The target is the DNA replication protein DnaC from Bacteria candidate phyla, possibly a single domain of it.

Target sequence: MENALAKIKSNPVSAQVYERLVKELEKLGSYEVENKKTSLHIVHSRAFLGVHPRKHGILLNIVTSEPLENERLKKVERVSANRYHNEILVTTPSEIDEMLQGWLELAYSLTSN

Starting minibinder sequence: MFDELIRLFELAEENAEERDEGLYQEIRRMVKRVLGAVGPRRRRGAYREMLAVYQNTEAFLKYPDYFNPQDLRDFFKEQAEIVEKAKRLYLA

Predicted complex (target, then binder):
């Protein structure tokens, strides 16, 4: 059965986006990748980012303590008082820009407890 | 019915390390049952609190593996507290 990483790499669009994502993740510090059936979890102490293969790119689920407010977010879910899941669909490598990098840095920093 | 749900959340908190999916599905079912029993028109405050618990539980169940054991304990404790509040508002 194909796992999430295999799905990402077999699709040229998601592969290009993922390659750029990895470069930005490496700037954050140490992390681990959990390669699950339907998604990758990017972990530092706990998962702070979900990477979900999509036909036209990758859906990122960014874990924060407060909701992100931006028109690029496909969905913002409150999970608990201090935990929000923020979904953004990324269809091109250039969409992983300074704003998104800032969100990744925020999510990563929250795992340093 | 509130007390039953509170106890389920307390058990989930106490047993966070176990990651008991059966218990999580039992919680999901009981949250829906309590939300339905409270209803939107009779006690709006209690309904709002139970709706929050429902939405939080559904969000949690999408990605339970994102939570480390401390995250699980905090989450379940919070939900139990919200259900306690809903109970007070419903019975007042």
């Amino acid at each position: 059965m194909e796992n999430a990483l295999a799905k990402i790499k077999s699709n040229p669009v998601s592969a290009q986006v993922y390659e750029r994502l990895v470069k930005e993740l490496e700037k954050l510090g140490s992390y681990e990748v959990e390669n699950k059936k339907t998604s990758l979890h990017i972990v530092h102490s706990r998962a702070f980012l979900g990477v979900h293969p999509r036909k036209h790119g990758i859906l990122l689920n960014i874990v924060t303590s407060e909701p992100l407010e931006n028109e690029r977010l496909k969905k913002v879910e409150r999970v608990s008082a201090n935990r929000y899941h923020n979904e953004i669909l990324v269809t091109t490598p250039s969409e992983i820009d300074e704003m998104l990098q800032g969100w990744l840095e925020l999510a990563y920093s929250l795992t340093s407890n | 019915m509130f007390d039953e749900l509170i106890r389920l959340f307390e058990l989930a908190e106490e047993n966070a390390e176990e990651r008991d999916e059966g218990l999580y599905q039992e919680i999901r079912r009981m949250v829906k049952r309590v939300l339905g029993a409270v209803g939107p028109r009779r006690r709006r405050g209690a309904y709002r609190e139970m709706l929050a618990v429902y939405q939080n539980t559904e969000a949690f169940l999408k990605y339970p593996d994102y939570f480390n054991p401390q995250d699980l304990r905090d989450f379940f404790k919070e939900q139990a507290e919200i259900v306690e509040k809903a109970k007070r508002l419903y019975l007042a």

All structures and effects described here are predictions from a structural model, plausible but untested by experiment.

Swapping the binder's Phe67 to Gln and Asn68 to Leu is predicted to impair binding severely. In the starting design, our reference, these loop residues lie against the target, Phe67 on Val79 and Arg83, and Asn68 on Arg46. The mutant cannot be placed reliably on the target. Losing the aromatic cover over Val79 is a plausible cause, though neither swap is tested alone.

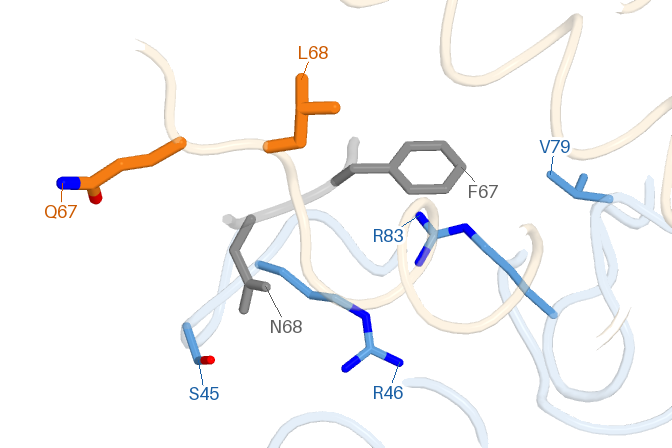
Phe67 to Gln and Asn68 to Leu, with old side chains in gray, new ones in orange, and the target's Ser45, Arg46, Val79 and Arg83 in blue. In every panel, a dashed line is a polar contact in that particular model; the text counts only contacts that most of the models share.

The next mutant tries Asp71 to Tyr, Phe75 to Leu and Gln79 to His in the binder's helix 4; modelled binding drops sharply. In the reference, Asp71 forms salt bridges with the target's Arg46 and Arg83, Phe75 rests on its Val79 and Ser80, and Gln79 only grazes that serine. No dependable complex emerges. Tyrosine cannot supply the negative charge, and leucine offers less surface than phenylalanine.

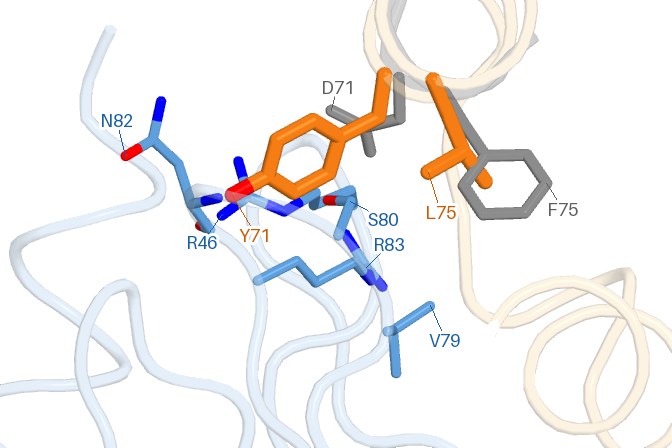
Asp71 to Tyr and Phe75 to Leu, with the target's Arg46, Val79, Ser80 and Arg83.

The expected effect on affinity of Asp71 to Gly and Glu81 to Arg is strongly detrimental. Both sit in the binder's helix 4, where Glu81 has no lasting contact with the target. The mutant's placement is uncertain, but glycine leaves no side chain to pair with the target's Arg46 and Arg83, and it also tends to loosen helices.

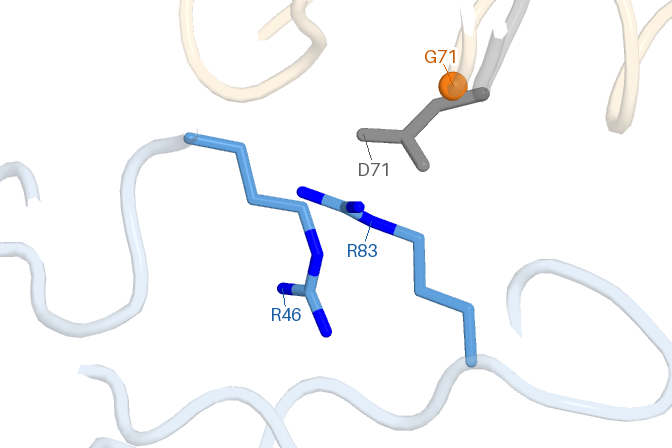
Asp71 to Gly, with the target's Arg46 and Arg83.

With Tyr63 to Glu and Asp71 to Lys in place, the binder is predicted to fall far short of the reference. Tyr63, in helix 3, normally leans on the target's His52 and His85. The model finds no convincing bound arrangement, perhaps because that ring is gone and lysine brings a positive charge to the target arginines that Asp71 attracted.

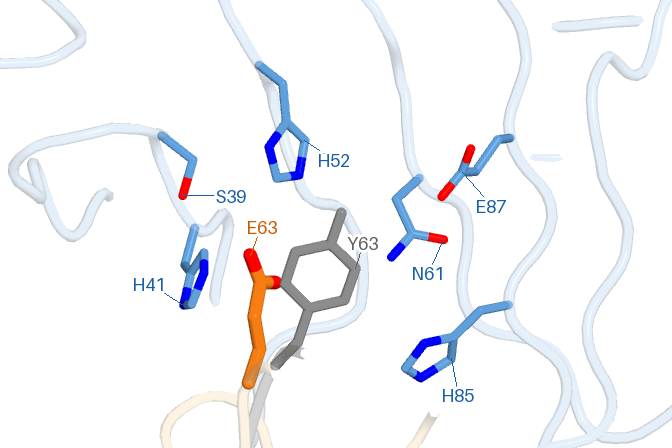
Tyr63 to Glu, with the target's His41, His52, Asn61, His85 and Glu87.

Swapping Leu11 to Glu, Asn56 to Gln and Phe75 to Trp is predicted to improve binding. In helix 3, Gln56 keeps the asparagine's hydrogen bond to the target's Arg78 and its contact with Val79, and the longer side chain also reaches Ser80. Trp75 gives up that serine but stays on Val79 and hydrogen bonds to its backbone, which an indole NH can do and a phenyl ring cannot. Binder position 11, in helix 1, makes no steady contact either way.

Elsewhere, the binder's Asp65 gains contact with target His41, while its Tyr63 and Glu78 lose packing on target His85 and Ala81, respectively, and its Tyr66 backbone loses a hydrogen bond to target Arg83. The gains around Val79 may outweigh these losses, though no single swap can take the credit. This mutant becomes the reference.

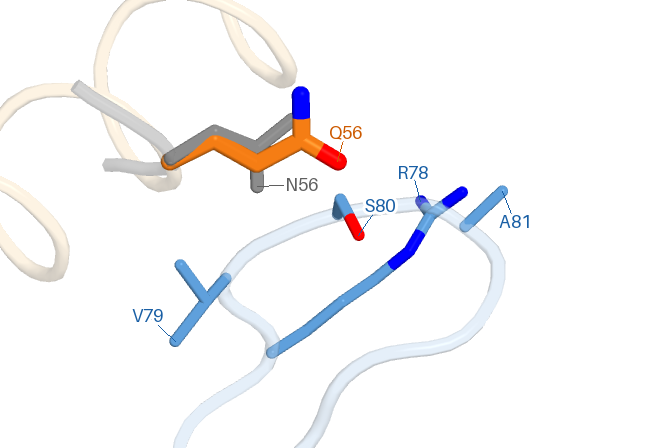
Asn56 to Gln, with the target's Arg78, Val79, Ser80 and Ala81.

Asp65 to Tyr, Asn68 to Asp and Glu78 to Asp are tried next; binding falls steeply, per the model. In the reference, Asp65 touches target His41, Asn68 brushes target Ser45 and Arg46, and Glu78 hydrogen bonds to the backbone of target Ala81. With no trustworthy complex to inspect, one can only infer that tyrosine may be too bulky at 65, or aspartate too short at 78.

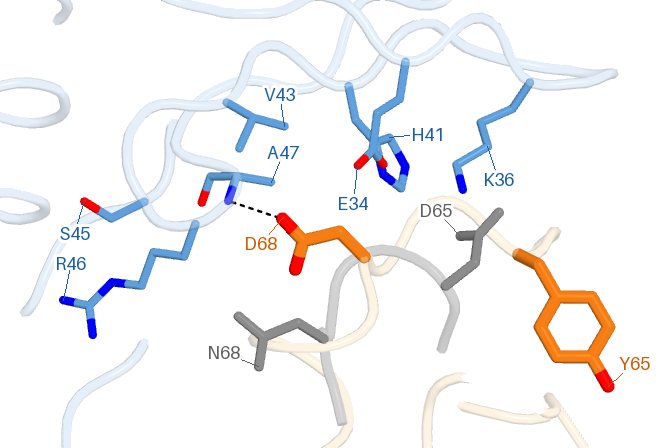
Asn68 to Asp and Asp65 to Tyr, with the target's Lys36, His41, Ser45 and Arg46.

The predicted effect of Tyr63 to Lys, Tyr66 to Arg and Phe67 to Asn on affinity is very harmful. Tyr66, in helix 3, nestles among the target's His41, Gly50, Asn61, Val63 and His85, and hydrogen bonds to His52 and Asn61. The binder's Tyr63 and Phe67 extend this aromatic patch. The mutant has no clear docking position, plausibly because polar side chains cannot cover the target's strands as flat rings do.

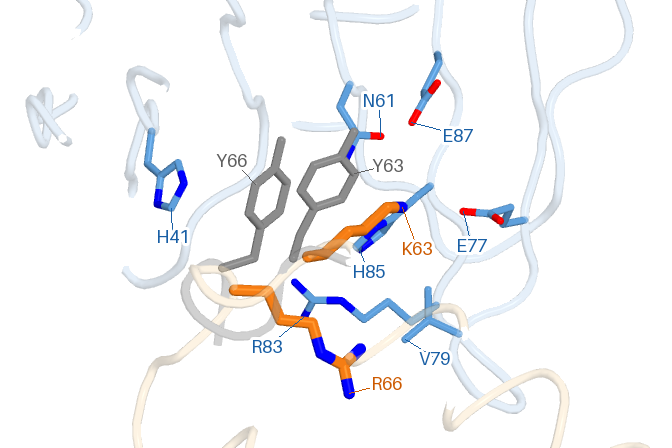
Tyr66 to Arg and Tyr63 to Lys, with the target's His41, Asn61, Arg83, His85 and Glu87.

Carrying Asp65 to Asn and Tyr66 to Thr, the binder is expected to underperform the reference badly. Asn65 only skims the target's Lys36 and His41. Thr66 touches target His41 and Ala47 and hydrogen bonds to Arg83, but loses the tyrosine's reach to Gly50, His52, Asn61, Val63 and His85. The binder's Tyr63 picks up target Asn61 and His85, apparently too little to make up for the missing ring.

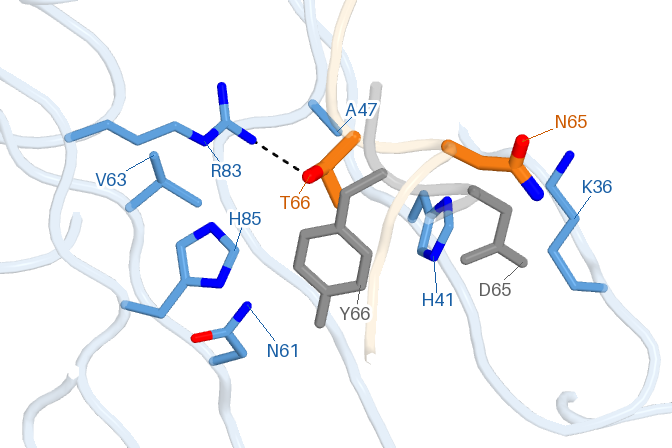
Tyr66 to Thr and Asp65 to Asn, with the target's Lys36, His41, Ala47, Asn61 and Arg83.

Changing Glu13 to Arg and Pro69 to Leu is expected to strengthen binding. These binder positions, in helices 1 and 4, have no stable contact with the target before or after, so contacts do not explain the gain. An effect on the binder's own fold is possible. Both swaps are carried into the new reference.

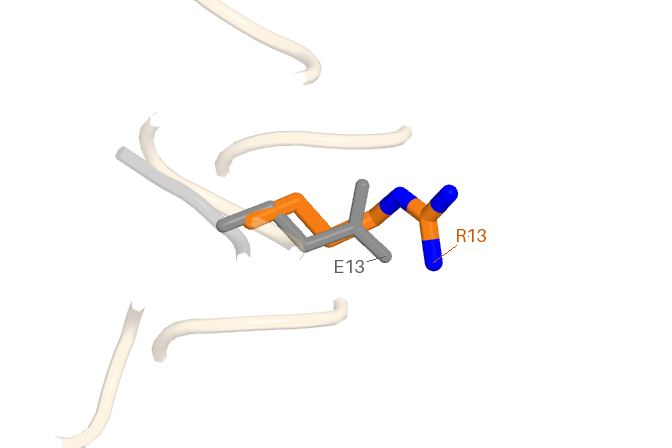
Glu13 to Arg, with no target residue near enough to draw.

When Phe67 to Leu, Asn68 to His and Glu78 to Val are tried, computed binding drops a long way. In this reference, Asn68 hydrogen bonds to the backbone of target Ser45, and Glu78 to that of target Ala81. The mutant's binding mode is unresolved. Valine's side chain cannot make such a bond, and leucine, although hydrophobic, may fit the target's Val79 and Arg83 less well than a ring.

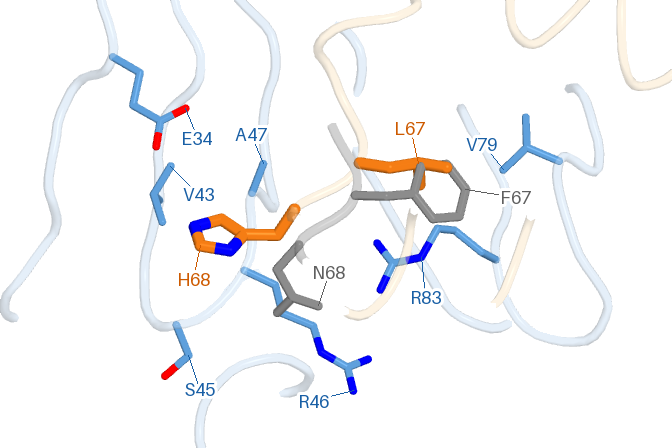
Asn68 to His and Phe67 to Leu, with the target's Ser45, Arg46, Val79 and Arg83.

For Gln56 to His, Asn68 to Thr and Leu69 to Lys, the modelled effect on affinity is a large loss. His56 lies against the target's Arg78, Val79 and Ser80 but lacks glutamine's hydrogen bond to Arg78. Thr68 touches target Arg46 instead of bonding to the Ser45 backbone, and binder position 69 still makes no steady contact. This suggests that packing alone is a poor substitute for those hydrogen bonds.

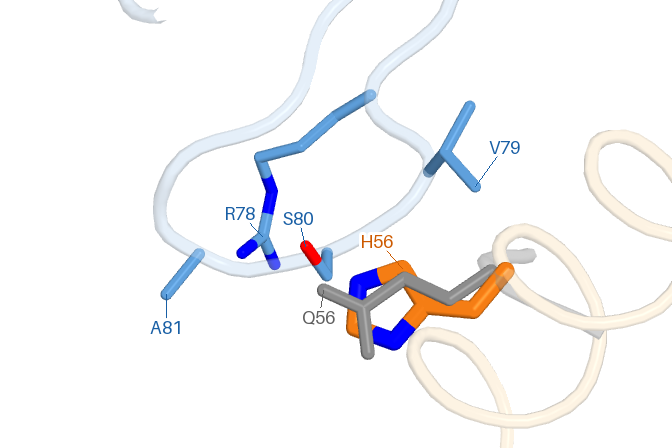
Gln56 to His, with the target's Arg78, Val79, Ser80 and Ala81.

With Lys62 to Tyr and Glu78 to Thr in place, the binder is predicted to trail the reference by a wide margin. Lys62, in helix 3, forms salt bridges with the target's Glu77 and Glu87, despite the like charge of nearby Lys75. No reliable complex is obtained. Tyrosine removes the charge those bridges need, and threonine may be too short to reach the backbone of target Ala81.

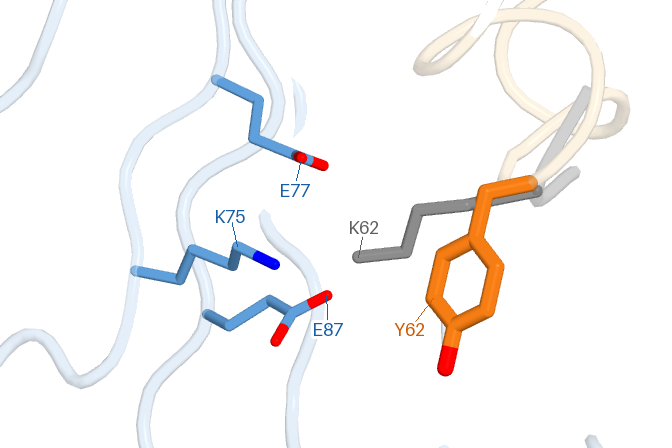
Lys62 to Tyr, with the target's Lys75, Glu77 and Glu87.

Swapping Tyr63 to Phe, Asp65 to Glu and Glu78 to Ile is expected to weaken binding greatly. Phe63 still rests on target His52, and Glu65 on target His41, but the salt bridge to target Lys36 disappears even though the charge is kept. Ile78 loses hold of target Ser80 and Ala81. The binder's Gln56 and Tyr66 also lose their hydrogen bonds to target Arg78 and Asn61, which hints at a shift across the interface.

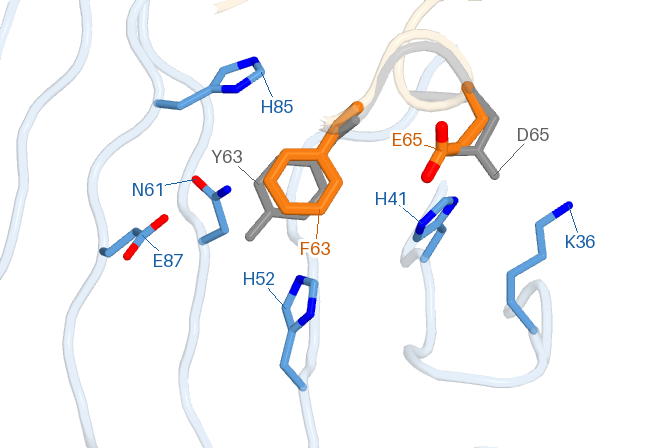
Tyr63 to Phe and Asp65 to Glu, with the target's Lys36, His41, His52 and Asn61.

Another mutant tries Tyr63 to Gln, Phe67 to Glu and Trp75 to Val; binding plunges, according to the model. The swaps strip away the rings that cover the target's His52, Val79 and Arg83, along with the indole that bonds to the Val79 backbone. The model cannot settle on a placement, consistent with the loss of so much packing surface.

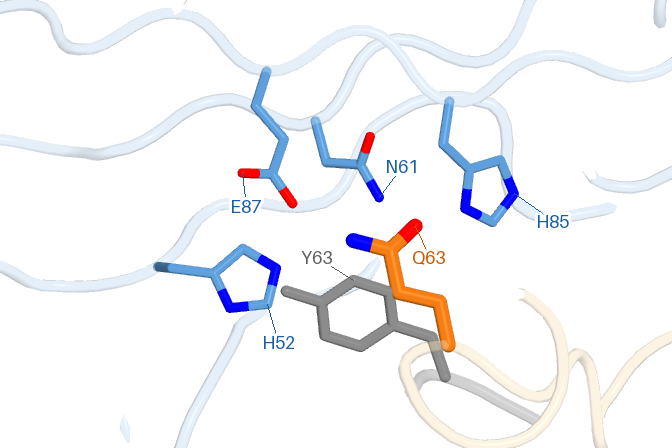
Tyr63 to Gln, with the target's His52, Asn61, His85 and Glu87.

The computed effect on affinity of Gln56 to Thr, Tyr63 to His and Tyr66 to Phe is heavily unfavorable. Phenylalanine keeps the ring at binder position 66 but lacks the hydroxyl that bonds to the target's His52 and Asn61, while Thr56 may not reach target Arg78. The bound geometry is uncertain and the swaps come together, so this does not prove the hydroxyl essential.

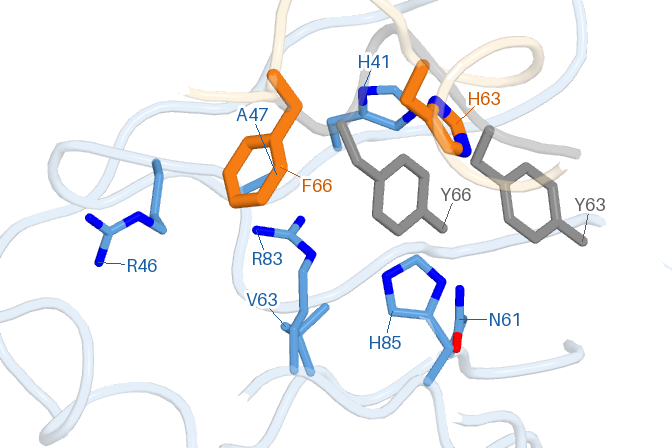
Tyr66 to Phe and Tyr63 to His, with the target's His41, Ala47, Asn61, Val63 and His85.

Given Phe60 to Tyr and Asp65 to Ser, both in helix 3, the binder is expected to do much worse than the reference. Phe60 only just reaches target Val79, whereas Asp65 pairs with target Lys36 and touches His41. No credible complex results. Serine cannot form the salt bridge, and the added hydroxyl at 60 may be hard to accommodate.

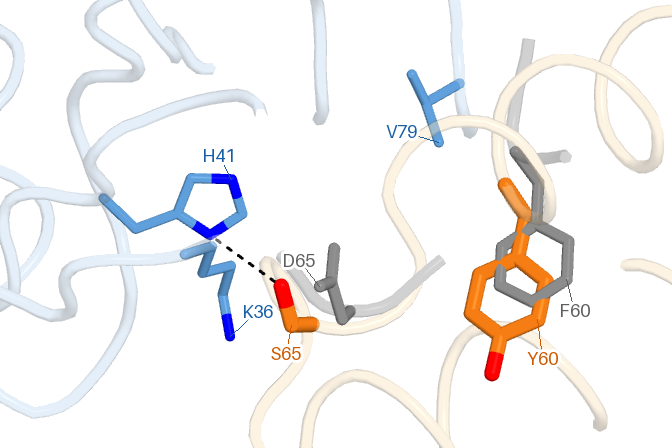
Asp65 to Ser and Phe60 to Tyr, with the target's Lys36, His41 and Val79.

Changing Phe67 to Asp and Asp71 to Asn is predicted to do severe harm to binding. The first swap removes the ring lying on the target's Val79 and Arg83, and the second neutralizes the partner of its Arg46 and Arg83. The mutant cannot be positioned with confidence, so an acid in the binder's loop seems not to compensate.

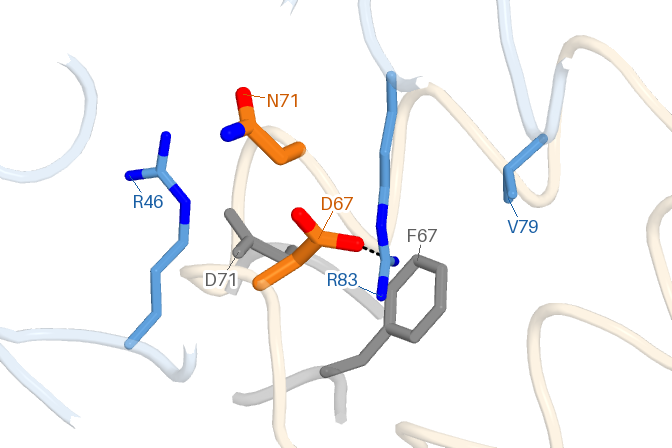
Phe67 to Asp and Asp71 to Asn, with the target's Arg46, Val79 and Arg83.

Glu18 to Asn, Tyr54 to His and Pro64 to Lys are tried together; binding rises sharply, per the model. Position 18 is in the binder's helix 1 and the others are in helix 3, and none steadily touches the target before or after. However, the binder's Tyr63 leaves target His52 for His85 and Glu77, hydrogen bonding to the latter. Binder Ala59 loses contact with that glutamate, and Tyr66 loses its bond to target His52. Removing the proline may let helix 3 settle differently, but the cause is not isolated. This mutant becomes the reference.

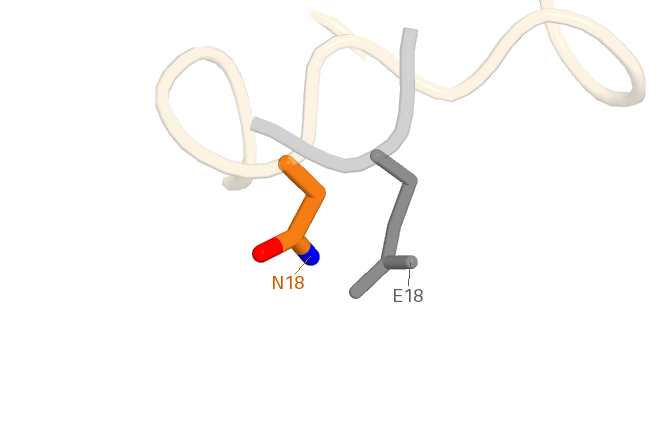
Glu18 to Asn, with no target residue near enough to draw.

That reference is the best design overall, and is predicted to bind far better than the start. It carries Leu11 to Glu, Glu13 to Arg, Glu18 to Asn, Tyr54 to His, Asn56 to Gln, Pro64 to Lys, Pro69 to Leu and Phe75 to Trp.

Final sequence: MFDELIRLFEEARENAENRDEGLYQEIRRMVKRVLGAVGPRRRRGAYREMLAVHQQTEAFLKYKDYFNLQDLRDWFKEQAEIVEKAKRLYLA

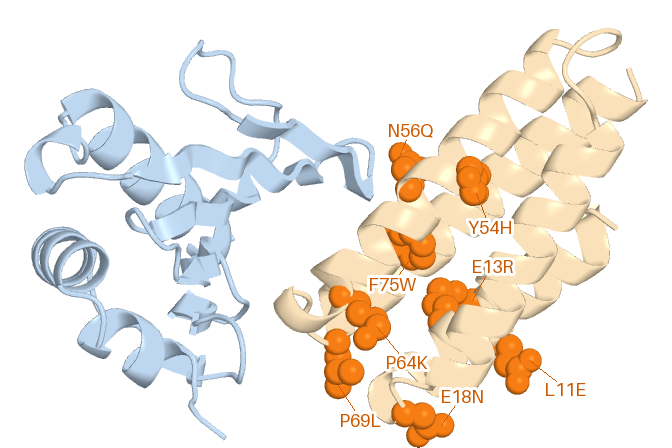
The final complex, with the target in pale blue, the binder in pale orange, and side chains that differ from the start as orange spheres.

Against this target, the predictions favor an aromatic center. The binder's Tyr66 lies across the target's His41, Ala47, Gly50, Asn61, Val63 and His85, with its neighbor Tyr63 on target Glu77 and His85. The binder's Phe67 and Trp75 cover target Val79, the tryptophan also bonding to its backbone.

Around that center, they favor matched charges: binder Asp71 for target Arg46 and Arg83, binder Asp65 for target Lys36, and binder Lys62 for target Glu77. They also favor polar side chains of suitable reach, with the binder's Gln56, Asn68 and Glu78 hydrogen bonding to the target's Arg78, Ser45 and Ala81, respectively.

The predictions argue against trading the rings for small or polar residues, removing or reversing those charges, and putting a shorter or hydrophobic side chain at binder position 78. Positions outside the contact surface are worth exploring, since both mutants that replace a proline there are predicted to bind better. Every mutant combines several swaps, so each preference at a single position remains an inference.